# Stepwise edits to a minibinder against a Curtobacterium DUF222 protein

The target was a DUF222 domain-containing protein from Curtobacterium. Its binding site was a largely helical surface, rich in leucine, valine and alanine and interspersed with polar and charged residues.

Target sequence: MTEEHAHHRPEDDAARLGLVVVGEAAALHSGDDASLDASEQNIRETVDDLVDEPLTDRQEEVVERLAAAGGTLTAGLSGALAATTDRSVDDVLGGAARSVVWQQRLSQEREDAGRQQPEHQDDDGRGEG

The binder had 64 residues and met the target with two helices joined by an acidic loop.

Starting binder sequence: MTELIELFRELAKAAMKIIKEEDDDDDDDDDDKKKAAEKILKIIYYFAYIMTGFFEDIIIEIFN

This is the structural model for those sequences.
């Protein structure tokens, strides 16, 4: 375990969505309608969990569609990588999940290093997360 | 190559624009709804950042 920053930072929430997108790519490769339906429900539930108040239906749908587009792109790229490296798509997608976590860590470190400081606003009293 | 990354960035920008427009059009139960919209916009920004880095790494591995 290389890290365990458990605060509800936007980078952590974005990585959660990214992992769900990798799951969507797996569902697309499965060719199974039930798997795709479950993945799309998981996207919806993840988006609902990211905010304290409900988004409007349109706002939620837009986020879900963006995630689905990311899933389609991930599926295409993972399929191409699997083909060029003679690996299974499942193996490639396992690596993809690790890569998403790695990118989340890089993003979080850059934010902490002083890009902007929207994190830890204890004086503002927003940190109920 | 990187055209796929740019397409995804464009989709993320379009999504953020729609979310902002919906928030502006909504009722004025304002503070909680604005916080939710602002939070999801930040998440989408970081999501696009994370995913484009990830896509770039895959593309590099495919072609190199």
């Amino acid at each position: 375990m290389t890290e365990e920053h458990a605060h509800h930072r936007p980078e952590d929430d974005a990585a959660r969505l990214g992992l769900v997108v990798v799951g969507e790519a797996a569902a697309l490769h499965s060719g199974d309608d039930a798997s795709l339906d479950a993945s799309e429900q998981n996207i919806r539930e993840t988006v609902d969990d990211l905010v304290d108040e409900p988004l409007t239906d349109r706002q939620e749908e837009v986020v879900e569609r963006l995630a689905a587009a990311g899933g389609t792109l991930t599926a295409g790229l993972s399929g191409a990588l699997a083909a060029t490296t003679d690996r299974s798509v499942d193996d490639v997608l396992g690596g993809a999940a690790r890569s998403v976590v790695w990118q989340q860590r890089l993003s979080q470190e850059r934010e902490d290093a002083g890009r902007q400081q929207p994190e830890h606003q204890d004086d503002d009293g927003r940190g109920e997360g | 190559m990187t055209e796929l990354i740019e397409l995804f960035r464009e989709l993320a920008k379009a999504a953020m624009k729609i979310i902002k427009e919906e928030d502006d059009d909504d009722d004025d139960d304002d503070d909680d709804k604005k916080k939710a919209a602002e939070k999801i916009l930040k998440i989408i920004y970081y999501f696009a950042y994370i995913m484009t880095g990830f896509f770039e790494d895959i593309i590099i591995e495919i072609f190199n």

All structures here were predicted by computation, and the outcomes reflect scoring of their interfaces rather than measurement. Each step was made on the current lead, initially the starting design, and compared with it.

## Step 1: F8L and I40V

Combining F8L in the first helix with I40V in the second produced a large predicted loss. Binder F8 had lain against target L66, G70 and L73, whereas leucine only grazed L66. Valine at position 40 kept target L55 but lost L50 and V51. Both smaller side chains probably left hydrophobic surface underfilled, though their effects could not be separated.

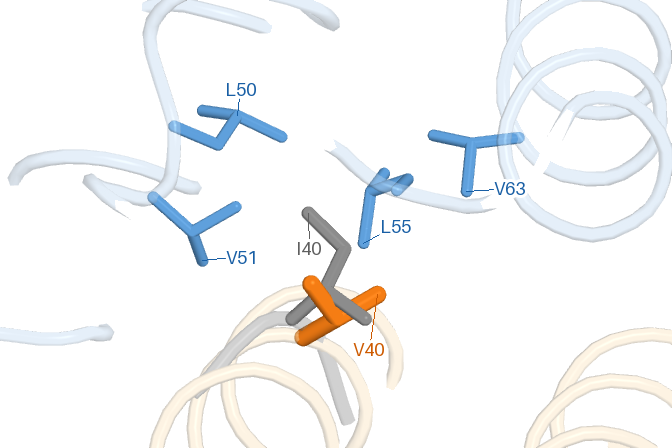
I40V beside target L50, V51, L55 and V63, with the old side chain gray, the new one orange and target residues blue. Here and below, any dashes link polar atoms that lie close in one sampled model; the discussion ignores those that don't recur across predictions.

## Step 2: K35E and F54R

The variant with K35E and F54R, both in the second helix, ranked far lower and could not be placed reliably on the target. Binder K35 had made no consistent contact, while F54 had rested against target T74, A96, S99 and V100. Forcing a charge into that uncharged patch was a plausible cause, but K35E may have contributed.

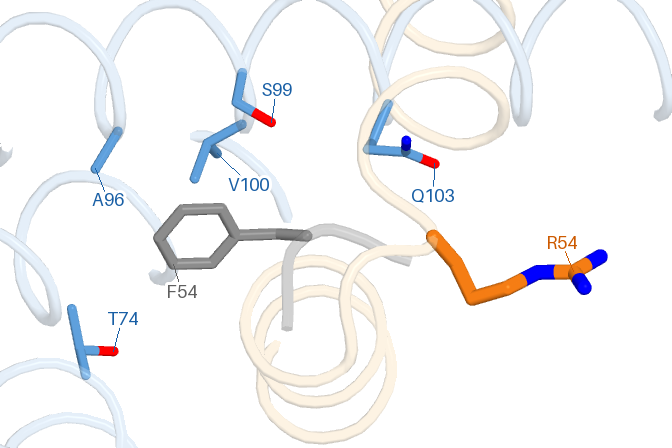
F54R, overlaid on the earlier design's pose, with target T74, A96, S99, V100 and Q103.

## Step 3: Y46N and I62Y

With Y46N and I62Y in the second helix, the design was far inferior by the score, and its binding mode was uncertain. Binder Y46 had covered target P10 and E11 and hydrogen-bonded to E111, and binder I62 had met target A80 and L81. Asparagine may have been too short, tyrosine too bulky, or both.

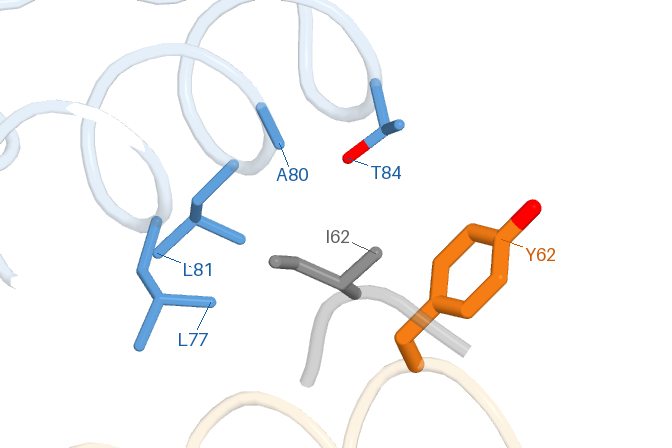
I62Y, overlaid on the earlier design's pose, with target L77, A80, L81 and T84.

## Step 4: E61K and I62V

Near the binder's C-terminus, E61K and I62V left the ranking essentially unchanged and were not kept. Lysine gave up the salt bridge to target R87, while valine still reached target A80 and L81. The salt bridge therefore appeared dispensable.

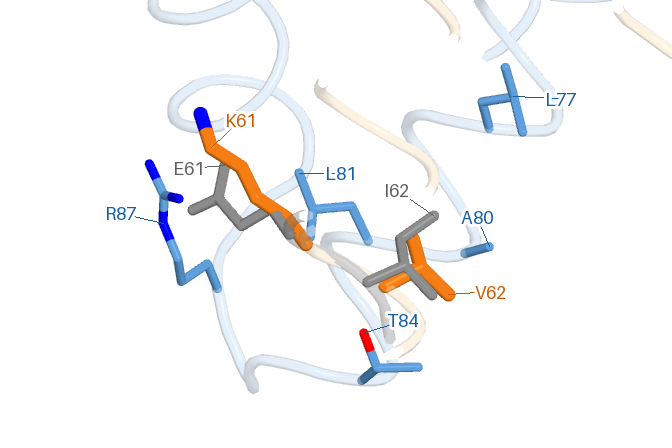
I62V and E61K with target L77, A80, L81, T84 and R87.

## Step 5: A37Q and G53N

The second-helix edits A37Q and G53N scored level with the current lead, which stayed in place. Faint contacts with target Q59 and Q103, respectively, became hydrogen bonds. Such bonds may only have repaid the cost of displacing water, and some packing was lost elsewhere.

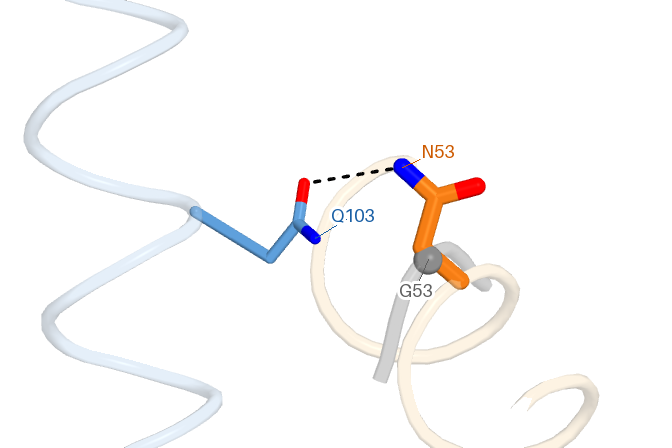
G53N beside target Q103.

## Step 6: I59V

I59V, late in the second helix, brought neither a predicted gain nor a loss and was set aside. The shorter side chain largely withdrew from target L77, suggesting that this contact mattered little.

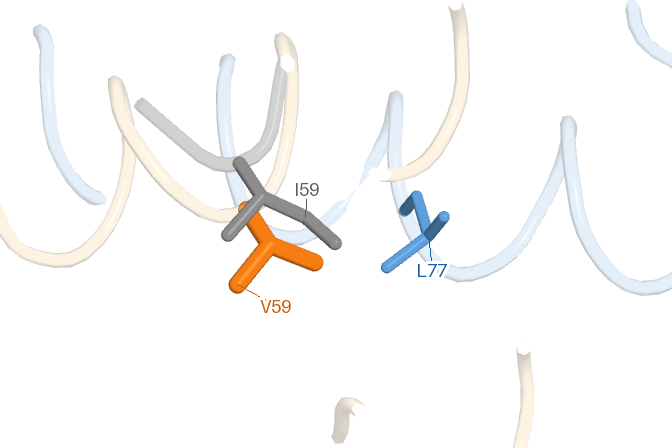
I59V beside target L77.

## Step 7: M51L and D57Y

A large predicted loss followed M51L and D57Y in the second helix, and no dependable pose emerged. Binder M51 had touched target V21, and binder D57 had hydrogen-bonded to target Q103. That bond had vanished harmlessly in step 4, so a poor fit of the branched leucine or the large tyrosine seemed a likelier explanation.

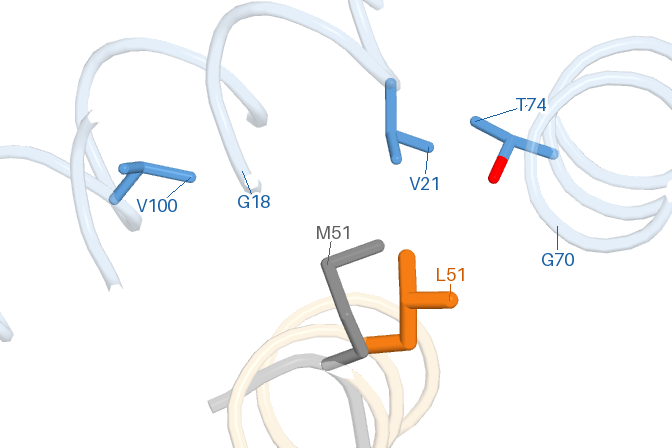
M51L among target G18, V21, G70, T74 and V100.

## Step 8: E22T and A36M

E22T in the first helix, paired with A36M in the second, ranked lower. Threonine lost the glutamate's hydrogen bond to target T56 and its contact with R58. Methionine kept target V51 and reached E53, which binder D32 no longer touched. Either the missing polar contacts or the added bulk could have been responsible.

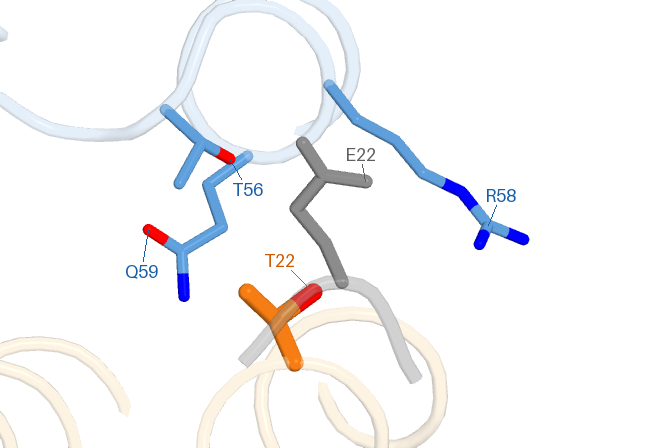
E22T with target T56, R58 and Q59.

## Step 9: K42R and E61Q

K42R and E61Q, in the second helix, made no appreciable difference and were not adopted. Arginine leaned on target P10 as lysine had. Glutamine retained target L81 without the salt bridge to R87, again suggesting that binder position 61 did not need a negative charge.

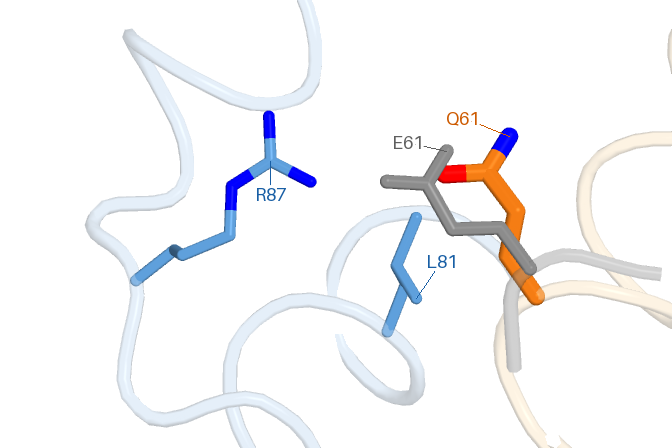
E61Q with target L81 and R87.

## Step 10: F8Y and I62L

At opposite ends of the binder, F8Y and I62L gave a comparable score, leaving the current lead as it was. Tyrosine hydrogen-bonded to the backbone of target L66 and traded contact with L73 for A69, while leucine preserved the contacts with target A80 and L81. Alongside step 1, this was consistent with a preference for an aromatic ring at binder position 8.

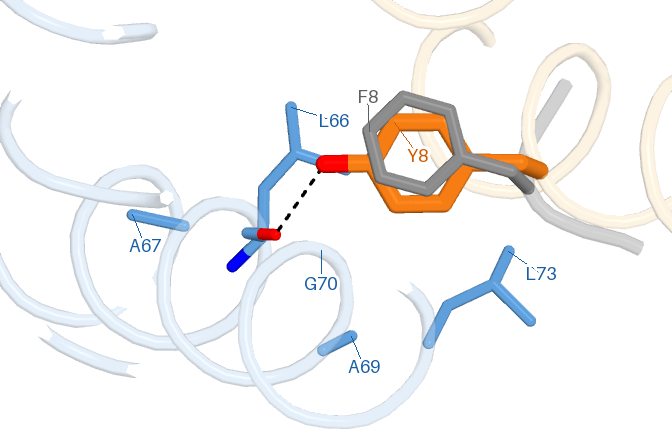
F8Y with target L66, A67, A69, G70 and L73.

## Step 11: L11V and I44M

The pair L11V and I44M, one in each helix, ranked about the same and was not retained. Binder position 11 stayed at the margin of target L66. Methionine settled against target V63, which isoleucine had only brushed, without evident benefit.

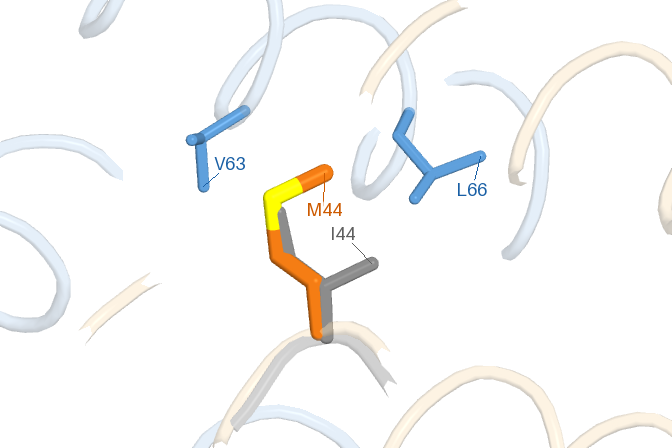
I44M with target V63 and L66.

## Step 12: F47S

On its own, F47S in the middle of the second helix was far inferior by the score and left the binder's placement unresolved. The phenylalanine had bridged target A14, L17, G18 and V21 on one helix and L66 and A67 on another. Small, polar serine presumably could not fill this hydrophobic groove.

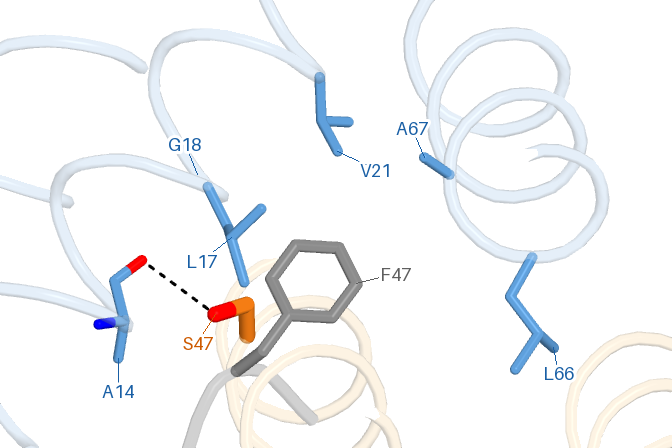
F47S among target A14, L17, G18, V21, L66 and A67.

## Step 13: I50Y and F55Y

Introducing I50Y and F55Y into the second helix yielded a predicted gain, and the variant became the current lead. Binder Y50 kept most of the isoleucine's contacts, reached target S107 and hydrogen-bonded to the backbone of target E11. Binder Y55 still lay against target L73, T74 and L77, and added hydrogen bonds to T74 and the G70 backbone. Adding polar bonds to well-packed positions probably helped, although neither edit was tested alone.

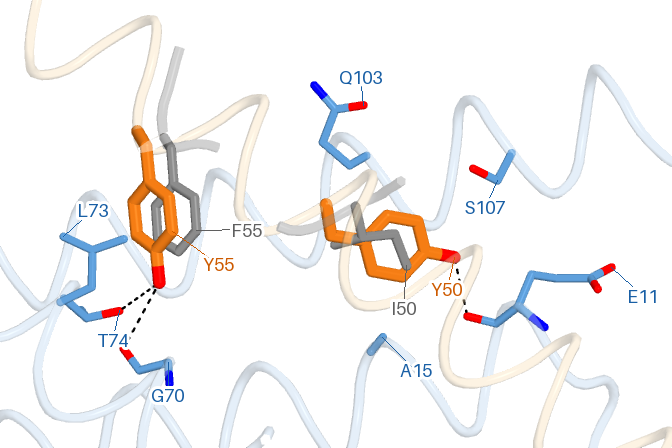
I50Y and F55Y with target E11, A15, G70, L73, T74, Q103 and S107.

## Step 14: D26K

The loop edit D26K had no clear effect on the ranking and was dropped. Aspartate had formed no persistent contact, and lysine merely skimmed target T56, as might be expected of a peripheral position.

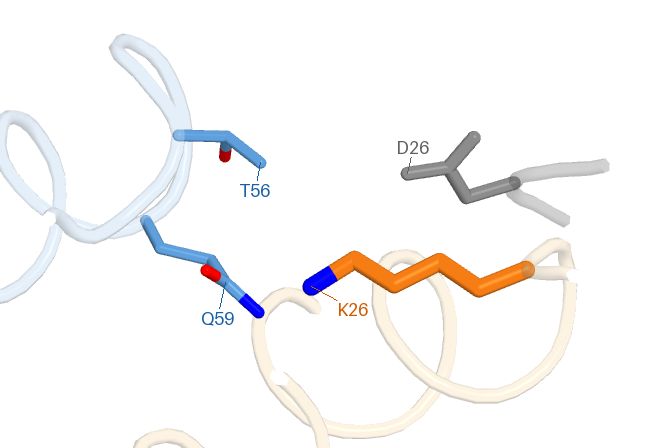
D26K with target T56 and Q59.

## Step 15: F54M

F54M, in the second helix, was superior by the score and was carried forward. In the current lead, binder F54 had contacted target A96 and S99, and methionine extended this to V100. Nearby, binder F47 regained target A14, binder M51 met target V21, and binder D57 hydrogen-bonded to target S99. A flexible, uncharged side chain seemed to suit this patch better than a rigid ring, whereas the arginine of step 2 had brought a charge with its flexibility.

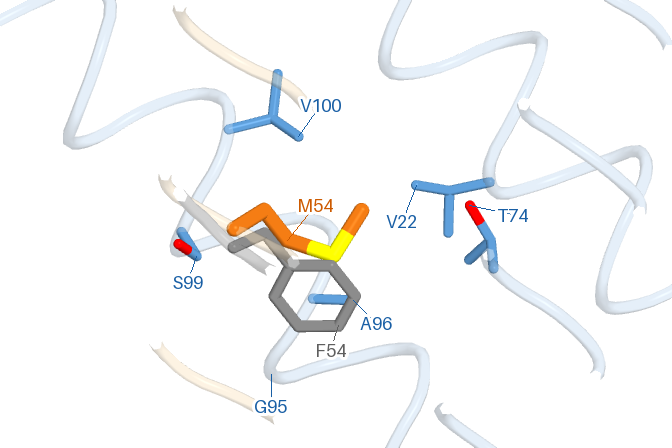
F54M among target V22, T74, G95, A96, S99 and V100.

## Step 16: I40L and E56L

Together, I40L and E56L in the second helix ranked higher, and both were kept. Binder L40 held target L50 and V51 and exchanged L55 for Q59 and V63. Binder position 56 had no lasting target contact before or after. Repacking around position 40 was a plausible cause, but an indirect effect of E56L could not be excluded.

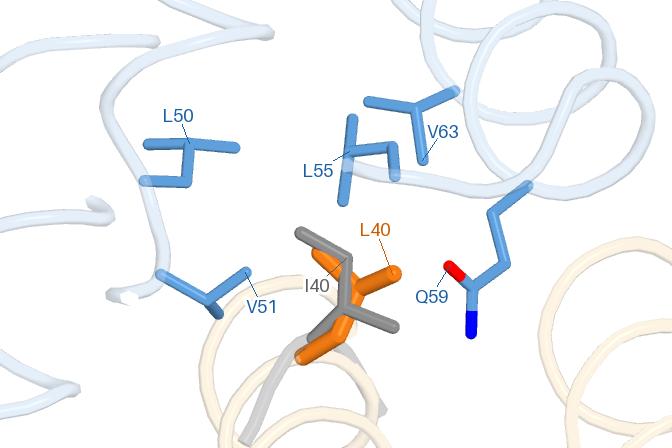
I40L with target L50, V51, L55, Q59 and V63.

## The final design

The best design overall came from step 16 and carried I40L, I50Y, F54M, F55Y and E56L. It ranked far higher than the starting design, and its interface was predicted with confidence.

Final binder sequence: MTELIELFRELAKAAMKIIKEEDDDDDDDDDDKKKAAEKLLKIIYYFAYYMTGMYLDIIIEIFN

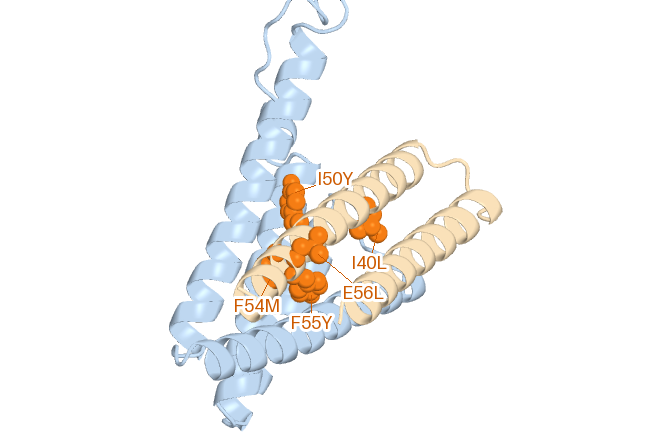
The whole final complex, with the target pale blue, the binder pale orange and side chains that differ from the start as orange spheres.

## What the predictions favored

The predictions favored a binder whose second helix filled the target's hydrophobic surface. The clearest evidence, from single edits, supported a large nonpolar residue such as phenylalanine at binder position 47 and a flexible methionine at 54. Paired edits supported tyrosines at 50 and 55, which combined packing with hydrogen bonds to the target backbone, and leucine at 40 alongside L56. More tentatively, they favored keeping an aromatic ring at position 8, as well as binder E22, Y46 and M51.

Edits at binder positions 26, 42, 59 and 61 changed little, as did aliphatic swaps at 62 and new hydrogen bonds from 37 and 53. For predicted binding, the main thing to avoid was shrinking a heavily engaged side chain, above all F47. A charge at 54 and tyrosine at 57 or 62 were also suspect, although each was tested only alongside another edit.